User: The target is a PORR domain-containing protein from Solanaceae: MEMFRIAPSLFRTSEKKIRLGLEFFLGTVKLTESTLVQHPSLLMFSMEKRVIPRYKVLQLIKSKKLVKKEPSFYSAICFREHVFLEKYVLRFPESAEELLMAYKVHSLDVGEE

The starting design is a 63-residue minibinder: NNSSLSSSESRIERVYDKVKEYMELFKKYGEEVRDEFVEFYKDNDEGDVNMPKYMDFFTSKIQ

Structure prediction before any mutation:
């Protein structure tokens, strides 16, 4: 079992797809260039199945003012699925159904549309 | 050659070029930091160490 497996997906991902990911991180999420250069791993994740759905949950948490301090975007993307759900969805029981629906609907919409 | 690009597009090109550079370096040298990464994270792992953290650890060593 290799301790690290660099998924060759970044190396197989088209230049166009990588640039679209960068447009999202720099333009929509508003990460700094330094953050992205220091965390190139963000480009290794599925935009449709992980990055966008999780970002939507974070934005909803922010708009509902469920936390005083903004959660780390990088950490939220990097957590395994069950950890992400525990920290960002189930932690807010009065909002959990809405948060989970937003997460699942966006994930399904990318796969279904 | 990018003089017509917006500020946002210029940032994208800079990051894209740097990411390509790091990917090539990672392909050549990535395994060389394996033992150091394991040692660094053995006591500080809060249960969710993954490939993104390894890649980013490597990047920190070449800067």
């Amino acid at each position: 079992m290799e301790m690290f497996r660099i998924a060759p997906s970044l190396f197989r991902t088209s230049e166009k797809k990588i640039r679209l990911g960068l447009e999202f991180f720099l333009g929509t999420v508003k990460l700094t260039e330094s953050t992205l250069v220091q965390h190139p791993s963000l480009l290794m994740f599925s935009m449709e199945k992980r990055v966008i759905p999780r970002y939507k949950v974070l934005q909803l948490i922010k708009s509902k003012k469920l936390v005083k301090k903004e959660p780390s975007f990088y950490s939220a993307i990097c957590f395994r699925e069950h950890v992400f759900l525990e920290k960002y969805v189930l932690r807010f029981p009065e909002s959990a159904e809405e948060l989970l629906m937003a997460y699942k609907v966006h994930s399904l919409d990318v796969g279904e549309e | 050659n990018n003089s017509s690009l917006s500020s946002s597009e210029s940032r994208i090109e800079r990051v894209y070029d740097k990411v390509k550079e790091y990917m090539e370096l990672f392909k050549k040298y990535g395994e060389e930091v394996r033992d150091e990464f394991v040692e660094f994270y053995k006591d500080n792992d809060e249960g969710d160490v993954n490939m993104p953290k390894y890649m980013d650890f490597f990047t920190s060593k070449i800067q």

Where does it sit?

Expert: Its first helix lies across target Leu22, Val37 and Leu43, with salt bridges to target Arg19 and Glu33. Its second helix meets target Pro40 and Ser41, and the connecting loop reaches target Phe79 and Arg80. None of these binders has been made or tested; all structures and binding effects are predictions.

User: In brief, what is the expected effect of P52L with D56T?

Expert: They are expected to diminish binding. Binder Pro52 rests against target Phe45, while binder Asp56 hydrogen-bonds to target Ser41 and Tyr74. The variant has no reliable pose, but threonine may be unable to reproduce the carboxylate's bonds. The starting design remains the incumbent, the best so far.

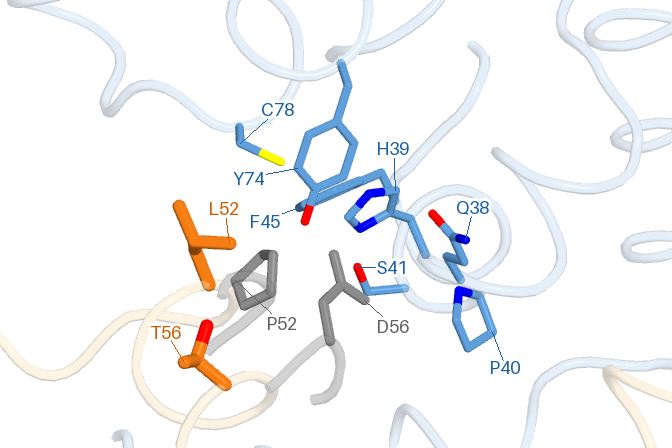
P52L and D56T near target Ser41, Phe45 and Tyr74, with old side chains gray, new ones orange and target residues blue. Dashes in these pictures mark polar contacts in a single prediction; the text follows the consensus of the predictions, so the two can differ.

User: Suppose V15W and Y16G are present. Is this a poorer binder?

Expert: Yes, a far poorer one is predicted, with no dependable placement. In the incumbent, binder Val15 and Tyr16 both contact target Leu22. Tryptophan probably crowds valine's space, while glycine removes an aromatic surface and tends to loosen helices.

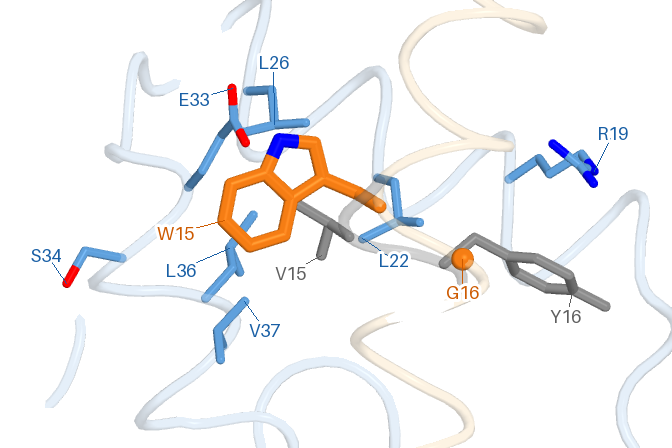
V15W and Y16G overlaid on the earlier pose, near target Arg19, Leu22 and Glu33.

User: How does the E13K, K18G variant compare with the incumbent?

Expert: It is predicted to bind far more weakly. Binder Glu13 forms a salt bridge with target Arg19, and binder Lys18 leans on target Val37. The new pose is uncertain, but Lys13 could repel that arginine, and Gly18 has no side chain to pack.

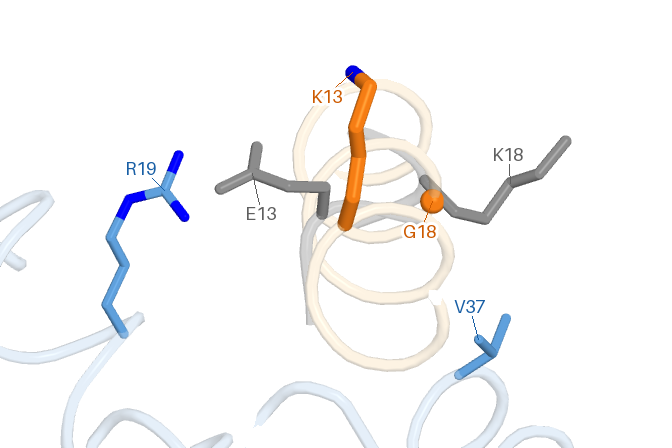
E13K and K18G beside target Arg19 and Val37.

User: What should K53I do to binding?

Expert: It is expected to have essentially no effect. Binder Lys53 has no stable partner, whereas isoleucine touches target Cys78. That contact brings no evident benefit, and the mutation is dropped.

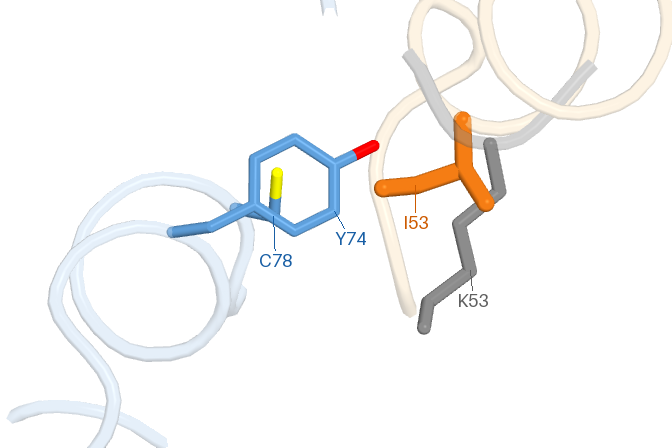
K53I beside target Tyr74 and Cys78.

User: Would V19P with M23Q make a poorer binder?

Expert: Yes, much poorer in the prediction. Binder Val19 sits against target Leu43, and binder Met23 grazes target Leu10 and Phe11. The variant cannot be placed reliably. Proline lacks a backbone amide hydrogen and may distort the first helix, though glutamine could contribute too.

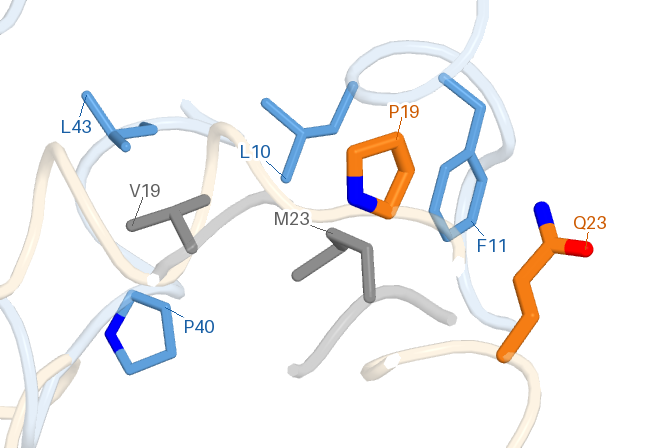
V19P and M23Q overlaid on the earlier pose, near target Phe11 and Leu43.

User: Describe how the D45T, G47L variant binds relative to the incumbent.

Expert: It is predicted to bind more tightly. Neither original loop residue holds a steady contact. Now binder Leu47 packs against target Cys78 and Phe79, with a backbone hydrogen bond to Arg80, while binder Thr45 only brushes the surface. Neighboring binder Glu46 gains a backbone bond to target Arg80, contact with Val83 and a salt bridge to Lys87.

The loop appears better anchored, although binder Asp56 stops packing against target Tyr74. This variant becomes the incumbent.

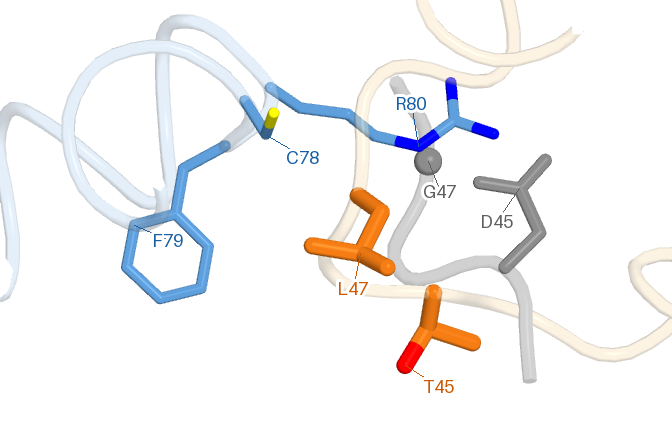
D45T and G47L near target Cys78, Phe79 and Arg80, with the old binder overlaid on the new pose.

User: What is the expected effect of I12K with M23V?

Expert: Binding is expected to fall sharply. Binder Ile12 contacts target Leu22 and Glu23, and binder Met23 now meets target Met44. No trustworthy pose emerges; lysine may suit the leucine surface poorly, and valine may be too short to replace methionine.

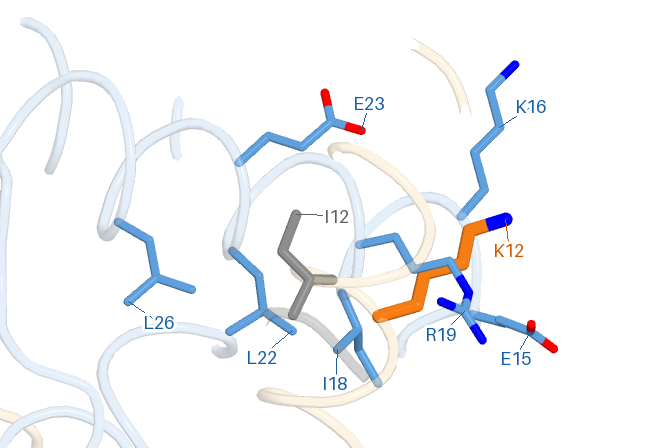
I12K overlaid on the earlier pose, near target Leu22 and Glu23.

User: Suppose the step is I12Y with D56S. Is binding poorer?

Expert: Yes, predicted binding is far poorer, and the pose is unresolved. Tyrosine may be too bulky for binder Ile12's place beside target Leu22. Serine is shorter than aspartate and uncharged, so it may fail to bridge target Ser41 and Tyr74.

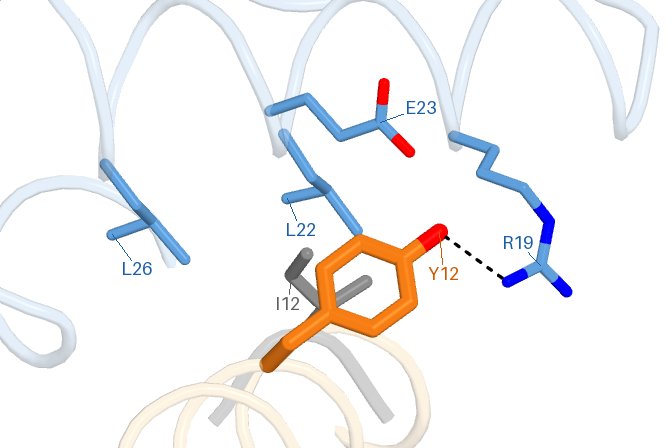
I12Y among target Arg19, Leu22, Glu23 and Leu26.

User: How does K27E compare with the incumbent?

Expert: It is computed to bind more tightly and is carried forward. Binder Lys27 lies against target Phe11, whereas glutamate only skims Ile6 and Phe11. Meanwhile, binder Arg34 gains contact with target Met3 and a hydrogen bond to the Phe4 backbone. Glutamate's own contacts do not explain the gain, which may be indirect.

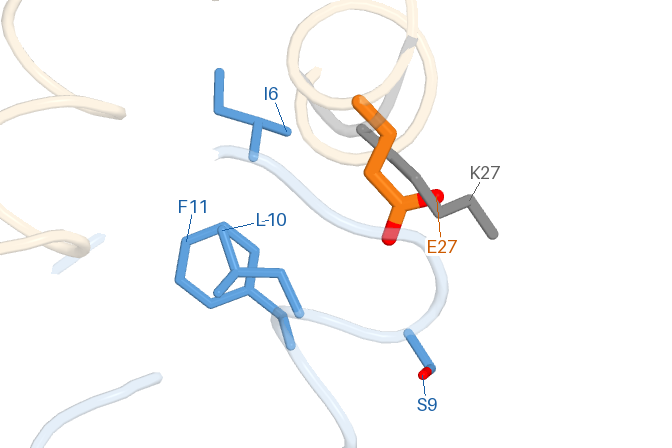
K27E near target Ile6, Leu10 and Phe11.

User: Briefly, what should N50G with T59V do?

Expert: They are expected to enhance binding, and both join the incumbent. Binder Gly50 gives up asparagine's faint contacts with target Phe4 and Phe45. Binder Val59 keeps threonine's contact with target Pro40 and adds Gln38. A methyl replacing a hydroxyl may suit the proline ring, and glycine may ease the loop's turn, but their contributions cannot be separated.

Elsewhere, binder Met23, Glu27 and Asp56 gain packing with target Phe11, Pro8 and Tyr74, respectively. Contacts with target Ile6 and binder Arg34's new hydrogen bond are lost.

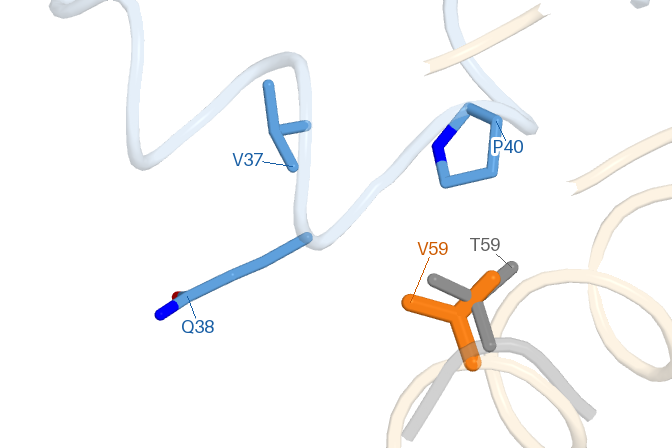
T59V beside target Val37, Gln38 and Pro40.

User: Would T45D make this a poorer binder?

Expert: No, it is predicted to be about as good. Either residue merely grazes target Arg80 and Val83. Since restoring aspartate costs little, G47L probably accounts for the gain from D45T with G47L. Binder Thr45 stays.

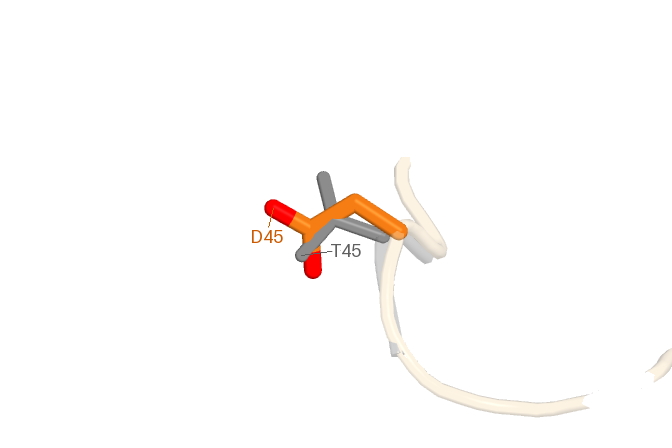
T45D, with no target residue close enough to draw.

User: Describe binding with R11K and V19I.

Expert: Modelled binding roughly matches the incumbent's, so neither is kept. Binder Lys11 retains arginine's contact with target Glu33 but loses Leu26. Binder Ile19 keeps target Leu43 and adds Pro40, while binder Glu27 leaves target Pro8. These conservative changes may be minor or may offset each other.

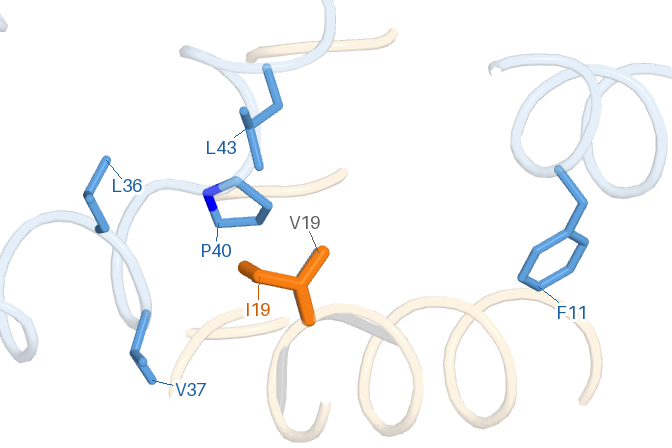
V19I near target Val37, Pro40 and Leu43.

User: What effect is expected from I12V with P52A?

Expert: They are expected to diminish binding. Binder Val12 keeps target Leu22 and Glu23 and adds Arg19. Binder Ala52 keeps target Ser41 and Phe45 but loses proline's contact with Met44. Both trim nonpolar surface, and this step alone cannot assign the cost.

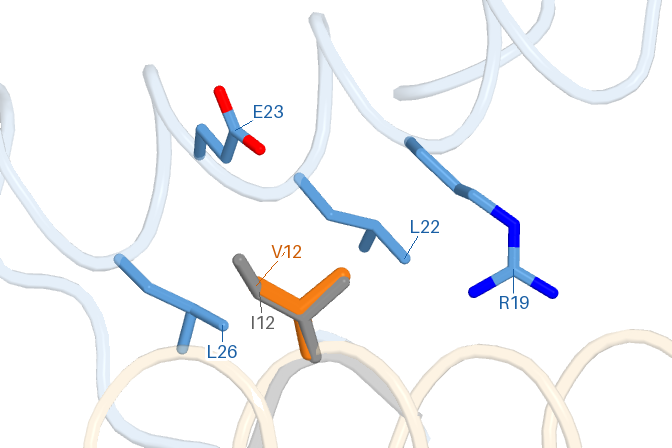
I12V beside target Arg19, Leu22 and Glu23.

User: Suppose K20L and L47M are present. Does binding suffer?

Expert: No, it is predicted to stay about level, and the incumbent stands. Binder position 20 has no lasting contact either way. Binder Met47 covers target Cys78 and Phe79 as leucine does, with a backbone bond to Arg80, suggesting that either hydrophobic side chain suits this patch.

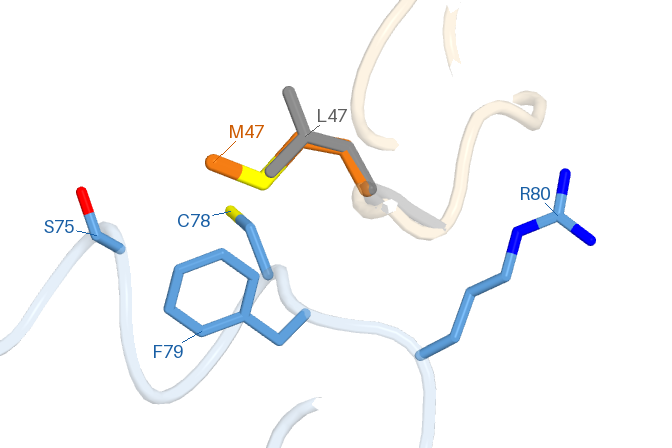
L47M beside target Cys78, Phe79 and Arg80.

User: How does the R11F, V15M variant compare?

Expert: It is predicted to bind far more weakly. Binder Phe11 still meets target Leu26 and Glu33, and binder Met15 adds target Leu36 to valine's contacts. Binder Tyr16 loses its hydrogen bond to target Glu15. The contacts hardly explain so large a drop; crowding or the loss of positive charge near target Glu33 might contribute.

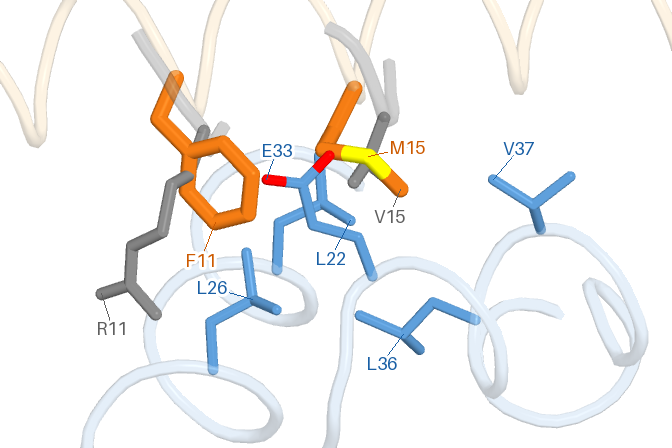
R11F and V15M near target Leu22, Leu26, Glu33 and Leu36.

User: What should I12V with K20L do?

Expert: They are expected to have little effect, and neither is adopted. Binder Val12 preserves contact with target Leu22 and Glu23, and binder Leu20 finds no steady partner, though binder Asp56 loses packing with target Tyr74. Valine seems tolerated, which points to P52A as the likelier liability in the earlier pairing.

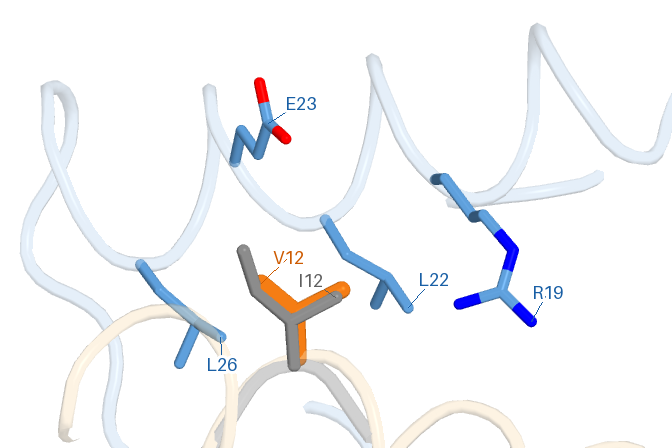
I12V near target Leu22, Glu23 and Leu26.

User: Which design ranks highest overall?

Expert: The one carrying K27E, D45T, G47L, N50G and T59V, predicted to bind far better than the start through a confidently modelled interface: NNSSLSSSESRIERVYDKVKEYMELFEKYGEEVRDEFVEFYKDNTELDVGMPKYMDFFVSKIQ

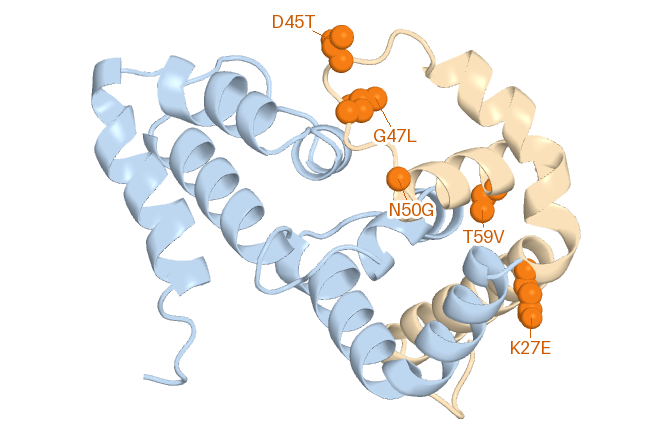
The final complex, with the target pale blue, the binder pale orange and side chains that differ from the start as orange spheres.

User: What does this target want from a binder?

Expert: On the first helix, the predictions favor branched nonpolar side chains at binder positions 12, 15 and 19, facing target Leu22, Val37 and Leu43, with binder Tyr16 alongside. Complementary charges border them: binder Glu13 pairs with target Arg19, and binder Arg14 with target Glu33. Glutamate is preferred to lysine at binder position 27.

In the loop, they favor leucine or methionine at 47 against target Cys78 and Phe79, with binder Glu46 reaching target Lys87. On the second helix, they favor binder Pro52, Asp56 bonded to target Ser41 and Tyr74, and binder Val59, assessed only together with Gly50.

The predictions disfavor variants that put glycine or proline in the first helix's binding face, add bulk at 12 or 15, place lysine at 12 or 13, or replace Pro52 or Asp56. Those warnings come from paired mutations, so each residue's share remains an inference.